# Nanobody variants against immunity protein 53

The target is immunity protein 53 of a polymorphic toxin system, from the Terrabacteria group.

Target sequence: MIERRFLPLADIWDDHAPGALTWLQGWYATQCDGDWEHGYGVRIETLDNPGWRVRIDLAGTGWAASSIASMELHRSDHDWISVQASVGEFDAACGPLNLGEVLHHFRLLVDGPPRLPD

Starting nanobody, numbered sequentially along its chain: EVQLVESGGGVVQPGGSLRLSCAASGFTKNSLYDYWYRQAAGIERELIATISIYGGMRYVDSVKGRFTISRDNSENTMYLQMNSLRAEDTGLYYCARQLSVSLDDIVWGQGTLVTVSS

All structures and binding outcomes described here are computed rather than measured.

## Mutant 1

With the starting binder as the reference, what does R to K at position 58 do?

Result: Predicted binding is far weaker. In CDR2, R58 hydrogen-bonds to the backbone of target D111 and P113 and lies against P113, P114 and L116. With lysine, the binder cannot be placed reliably. The charge is retained, which suggests that arginine's reach and flat hydrogen-bonding group are what matter.

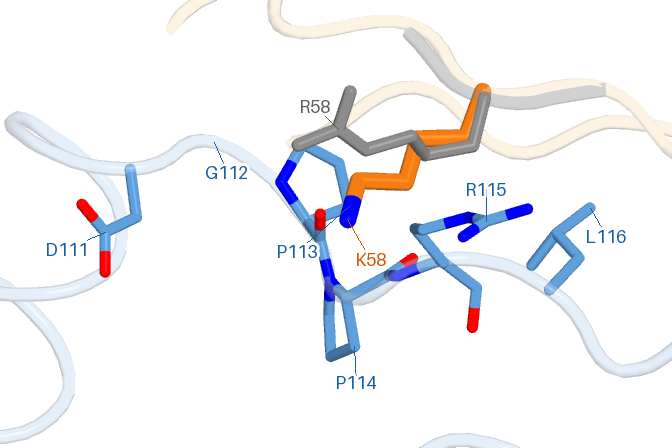
R (gray) to K (orange) at position 58, overlaid on the reference pose beside target residues D111 to L116 (blue). These views use one predicted model apiece and draw its polar contacts as dashes; the text counts only contacts that most of the models share.

## Mutant 2

How does the binder fare with Y to P at position 54?

Result: It scores far below the reference. Y54 hydrogen-bonds to H105 on a target helix and rests against H105, L108 and L109. The proline mutant has no dependable binding geometry. Proline lacks both the aromatic ring and the hydroxyl, and may also distort CDR2.

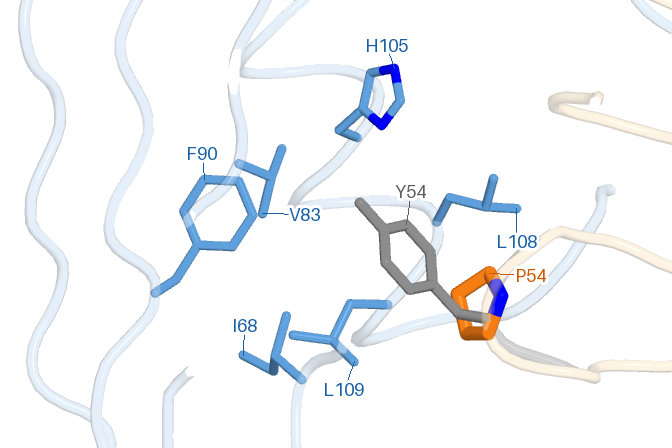
Y to P at position 54, overlaid on the reference pose near target H105, L108 and L109.

## Mutant 3

What about Y to F at position 54?

Result: The modelled interaction gets far weaker, and no trustworthy complex emerges. Phenylalanine keeps the ring and loses only the hydroxyl, so the hydrogen bond to target H105 appears central to this position.

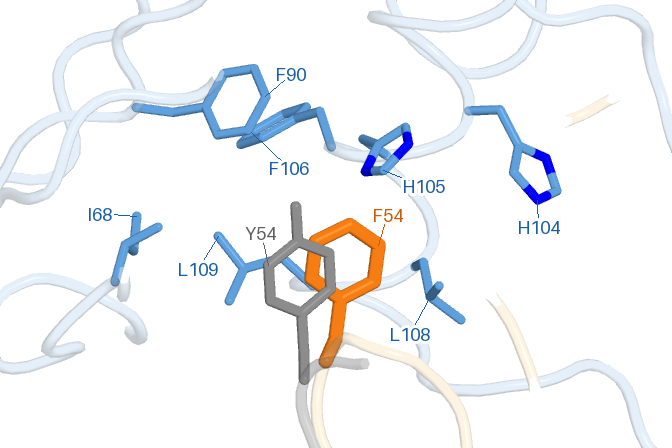
Y to F at position 54, superimposed on the reference pose by target H105, L108 and L109.

## Mutant 4

What follows from L to W at position 103, in CDR3?

Result: Predicted binding is about the same, so the reference stays. L103 has no persistent target contact, whereas tryptophan reaches target F6, L7 and P8. Binder D61 also gains contact with target D118, including a backbone hydrogen bond, although this brings like charges together. Added contact need not mean a better design.

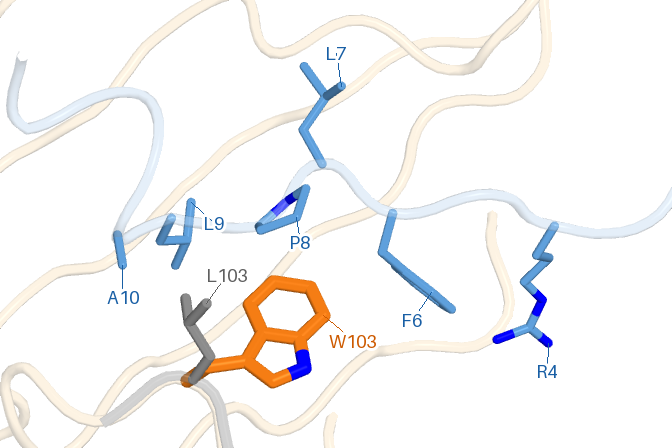
L to W at position 103, with target F6, L7 and P8.

## Mutant 5

How does L to M at position 103 compare?

Result: It scores about level with the reference and is not kept. Methionine meets target L7, P8 and D11, and binder D61 again nears the negative target D118. Neither replacement at 103 gains a clear advantage from reaching this stretch.

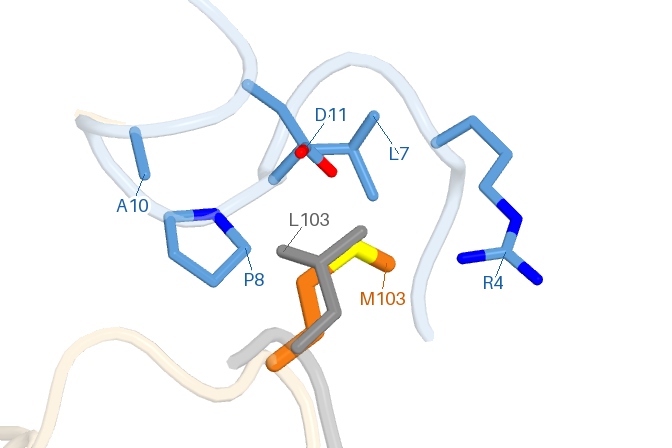
L to M at position 103, with target L7, P8 and D11.

## Mutant 6

What happens with I to L at position 53 plus Y to K at position 54?

Result: The pair is predicted to bind far worse, with no reliable placement. In the reference, I53 touches target M71 while Y54 engages the helix. Losing tyrosine is a plausible cause, given mutants 2 and 3, but neither change is tested alone.

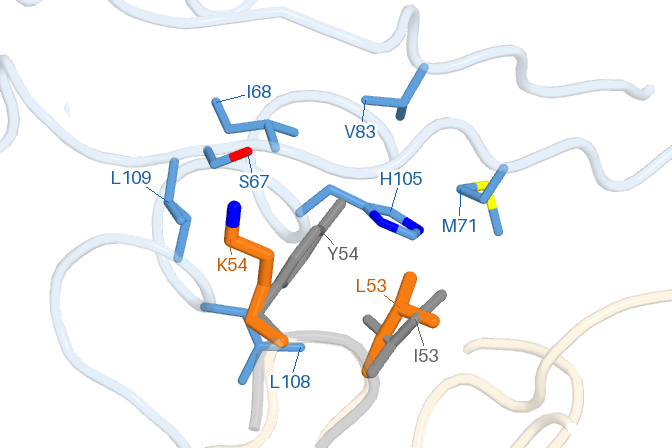
I to L at position 53 and Y to K at position 54, overlaid on the reference pose near target M71, H105 and L108.

## Mutant 7

What is the effect of Y to L at position 54?

Result: The mutant underperforms heavily in silico, and its position on the target is unresolved. Leucine could suit target L108 and L109 chemically but cannot hydrogen-bond to H105. Hydrophobic character alone seems insufficient.

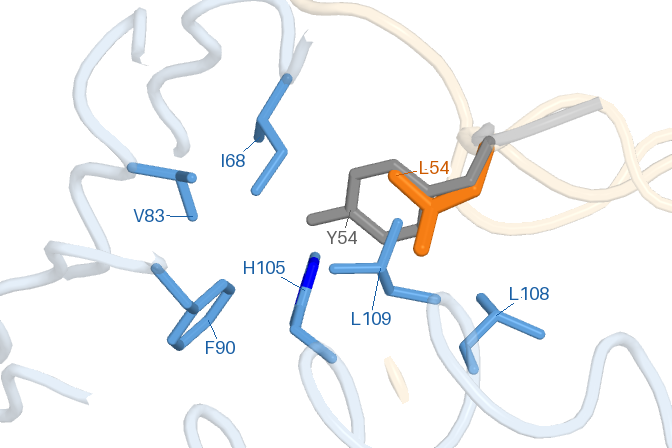
Y to L at position 54, placed on the reference pose beside target H105, L108 and L109.

## Mutant 8

Does S to T at position 52 make a difference?

Result: The modelled interaction is essentially unchanged, and serine stays. S52 sits against target L108 and P113, while threonine touches only P113. Elsewhere, binder T50 gains contact with target L116, and binder D61 approaches the like-charged target D118. An extra methyl group seems tolerable.

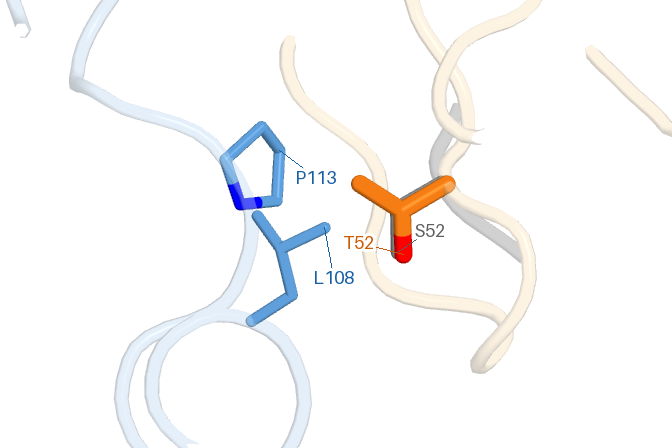
S to T at position 52, with target L108 and P113.

## Mutant 9

And S to N at position 52?

Result: Predicted binding is far weaker, with no convincing arrangement of the complex. Since serine and threonine are both accepted, the space beside target L108 and P113 may suit a short hydroxyl side chain but not a longer amide.

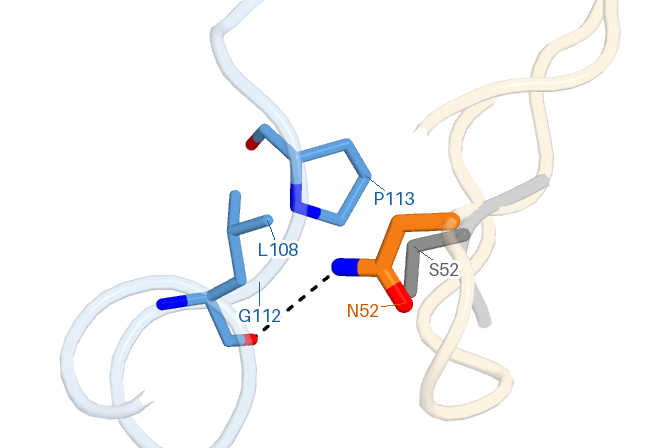
S to N at position 52, with target L108, G112 and P113.

## Mutant 10

What does K to I at position 29, in CDR1, do?

Result: It scores about the same as the reference and is not retained. K29 only grazes target L73, and isoleucine makes no lasting contact, although binder T50 picks up target L116. Position 29 appears peripheral.

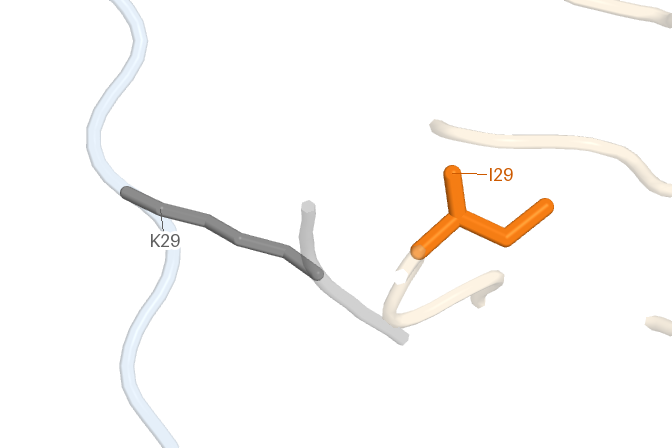
K to I at position 29, with the reference binder overlaid on the mutant's pose and no target residue close enough to draw.

## Mutant 11

How does Y to F at position 33 turn out?

Result: Predicted binding is stronger, and this mutant becomes the reference. Phenylalanine gives up tyrosine's hydrogen bond to target H104, keeps L9 and L108, and adds P113. This largely nonpolar patch may favor a ring without a hydroxyl.

The binder also shifts. Its Y54 reaches target I68, while its L32, Y35 and Y37 lose target L108, L9 and F6, respectively. Binder D61 and K64 approach like charges on target D118 and R115. The gain may therefore reflect the overall fit.

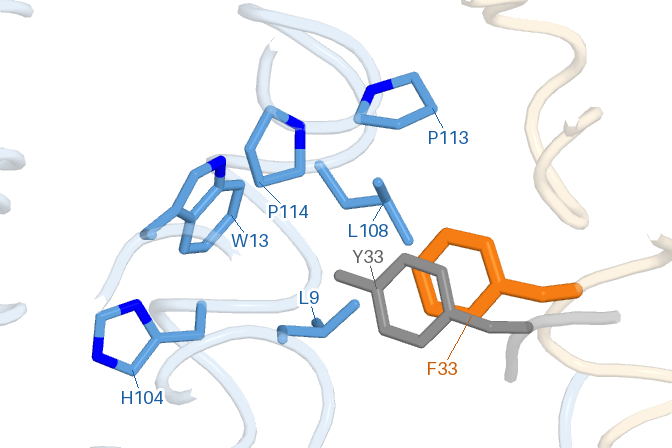
Y to F at position 33, with target L9, H104, L108 and P113.

## Mutant 12

What comes of R to W at position 58 together with V to T at position 101?

Result: The mutant scores far below the reference and cannot be positioned with confidence. Tryptophan is unlikely to reproduce R58's hydrogen bonds to the target backbone, while threonine adds polarity where V101 touches target F6 and P8. Mutant 1 casts suspicion on losing arginine, but either change could contribute.

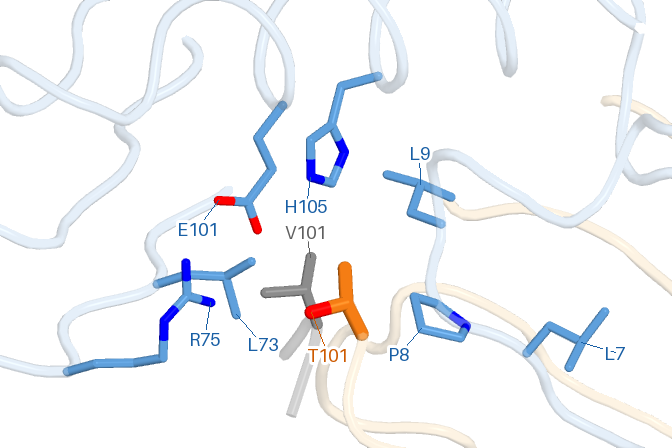
V to T at position 101, with target P8, R75, E101 and H105.

## Mutant 13

What about L to Y at position 99 with S to D at position 102?

Result: The pair outperforms the reference in silico, and both changes carry forward. Position 99 has no stable target contact before or after. S102 only brushes target R5, and aspartate finds no consistent partner. Binder K64 is no longer close to target R115, which may ease repulsion, but the contacts neither clearly explain the gain nor assign it to one change.

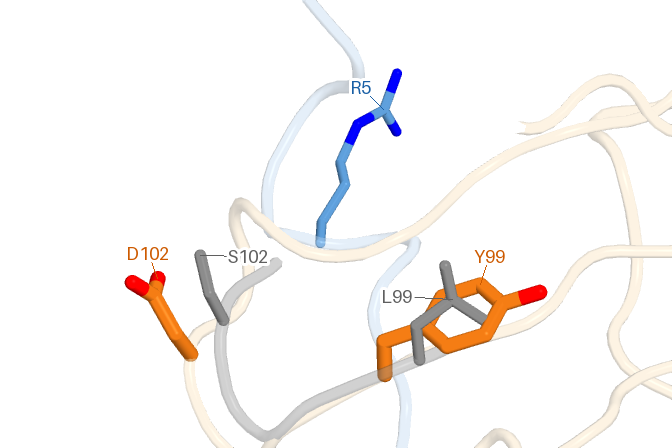
L to Y at position 99 and S to D at position 102, with target R5.

## Mutant 14

How does the binder respond to R to Y at position 58?

Result: It is predicted to bind worse. Tyrosine touches and hydrogen-bonds to target R115 but loses arginine's backbone bonds to D111 and P113. The binder shifts, its F33 leaving target L9 and its L47 and V60 leaving target L116. New contacts with target V83, P8 and F6 apparently do not compensate.

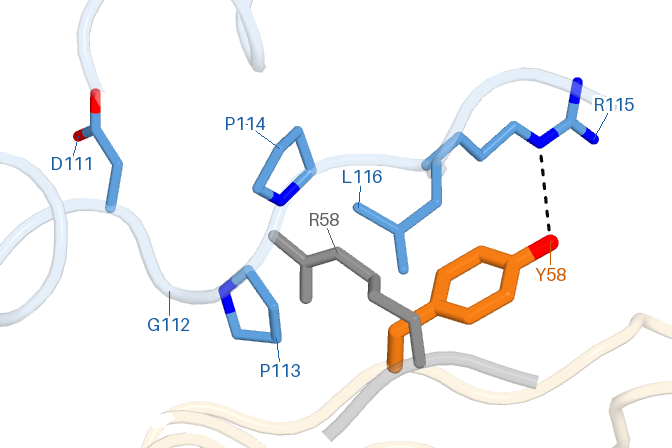
R to Y at position 58, beside the target loop from D111 to L116.

## Mutant 15

What follows from F to Y at position 33 plus M to T at position 57?

Result: The modelled interaction gets far weaker. Y33 regains its hydrogen bond to target H104 but loses L9. Binder S52 loses target P113, while binder V101 gains target E101 and H104. Either residue at 57 only skims target P113. Mutant 11 suggests that tyrosine contributes to the drop despite its hydrogen bond, though threonine's share is unknown.

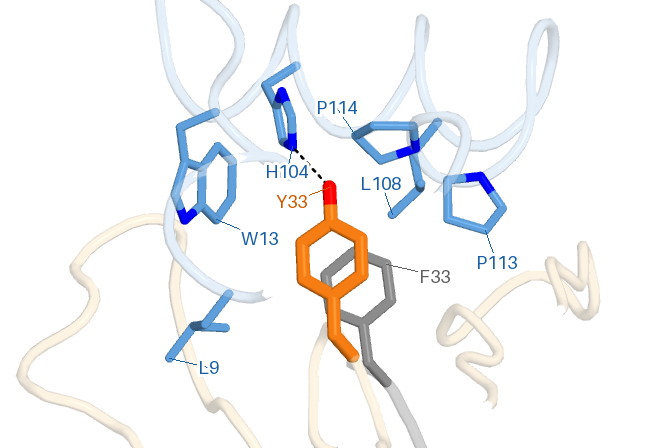
F to Y at position 33, with target L9, W13, H104, L108 and P113.

## Mutant 16

What do N to D at position 30 and G to R at position 56 do together?

Result: Predicted binding is far weaker, and the placement is uncertain. N30 hydrogen-bonds to the backbone of target S70, and G56 lightly touches target P113. Aspartate may be unable to keep that bond, or arginine may crowd the target loop. The two effects cannot be separated here.

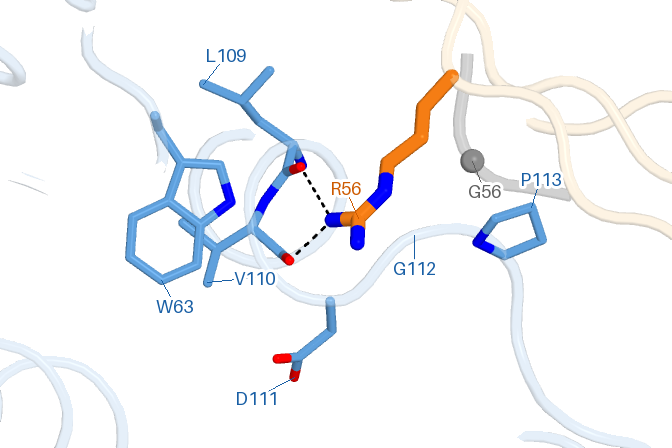
G to R at position 56, near target W63 and L109 to P113.

## Mutant 17

How does I to P at position 53 fare?

Result: It underperforms by a wide margin in silico, yielding no credible complex. I53 lies against target A69 and M71. Proline probably sacrifices that nonpolar contact and may constrain the backbone next to binder Y54.

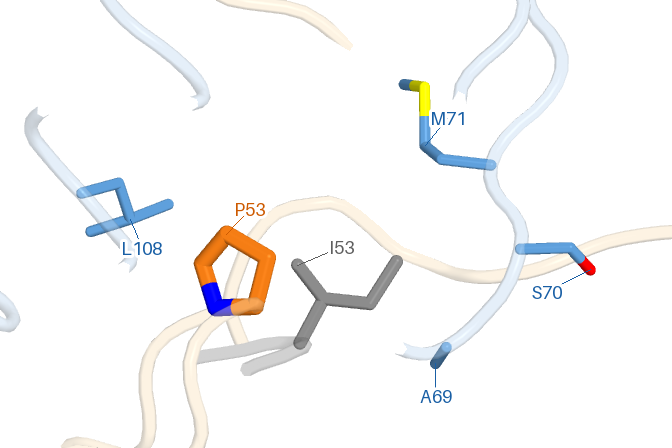
I to P at position 53, overlaid on the reference pose near target A69, S70 and M71.

## Mutant 18

What does Y to F at position 54 do in the current reference?

Result: The mutant is predicted to bind far worse, again without a reliable geometry. Y54 now also touches target I68 and still hydrogen-bonds to H105. Its hydroxyl seems necessary in both backgrounds, although the same change helps at position 33.

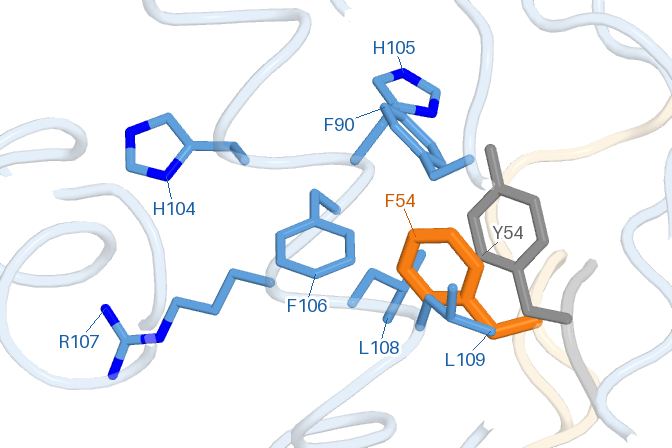
Y to F at position 54, superimposed on the reference pose by target H105, L108 and L109.

## Mutant 19

What is the effect of L to V at position 32?

Result: It scores far above the reference and replaces it. Both side chains touch target H105, so the contact differences lie elsewhere. Binder S100 gains a hydrogen bond to target R75, and binder V101 settles against target H104 and H105. Binder F33, S52 and R58 lose target L9, P113 and R115, respectively. The shorter valine may let CDR3 sit better against the helix.

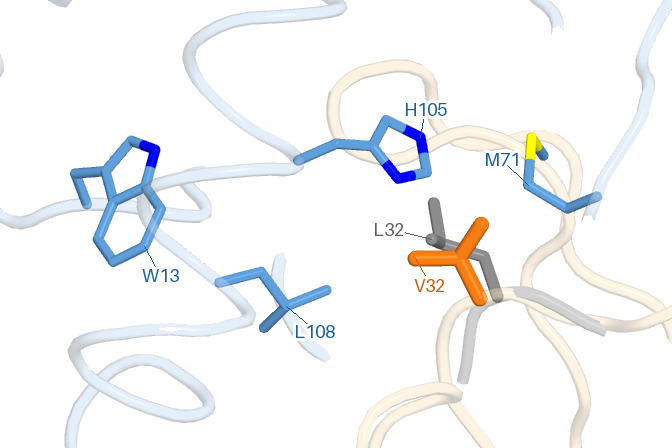
L to V at position 32, with target W13, M71, H105 and L108.

## What the target wants from a binder

Mutant 19 is the best design overall and is predicted to bind far better than the start. It carries L to V at position 32, Y to F at position 33, L to Y at position 99 and S to D at position 102.

Final sequence: EVQLVESGGGVVQPGGSLRLSCAASGFTKNSVFDYWYRQAAGIERELIATISIYGGMRYVDSVKGRFTISRDNSENTMYLQMNSLRAEDTGLYYCARQYSVDLDDIVWGQGTLVTVSS

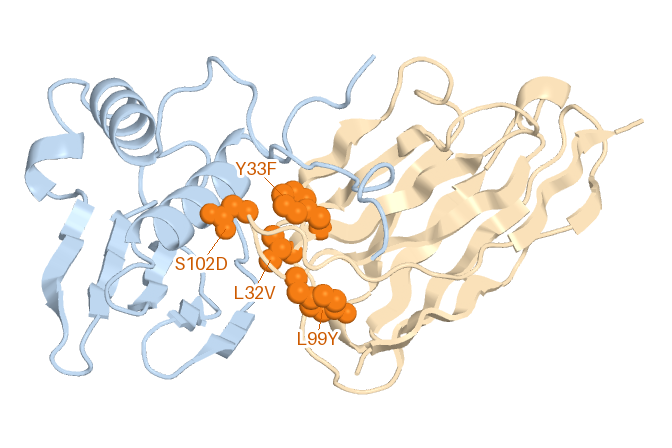
The final complex, with the target pale blue, the binder pale orange and the side chains that differ from the start as orange spheres.

The predictions favor a binder that grips the target helix around H105 and L108 and the adjoining loop through L116. Two CDR2 residues appear to anchor it: tyrosine at 54, with its ring on the helix and its hydroxyl bonded to target H105, and arginine at 58, bonded to the backbone of target D111 and P113. Nearby, they favor isoleucine at 53 against target A69 and M71, and a small serine or threonine at 52.

In CDR1, the models prefer compact valine at 32 and phenylalanine at 33, the latter against target L108, P113 and P114. In CDR3, S100 and V101 meet target R75 and the helix histidines, while Y99 and D102 are supported only as a pair.

The predictions argue against replacing binder Y54 or R58, placing proline at 53 or asparagine at 52, and pairing D30 with R56 or Y33 with T57. The changes tried at 29 and 103 bring no clear predicted benefit, even when they add contacts.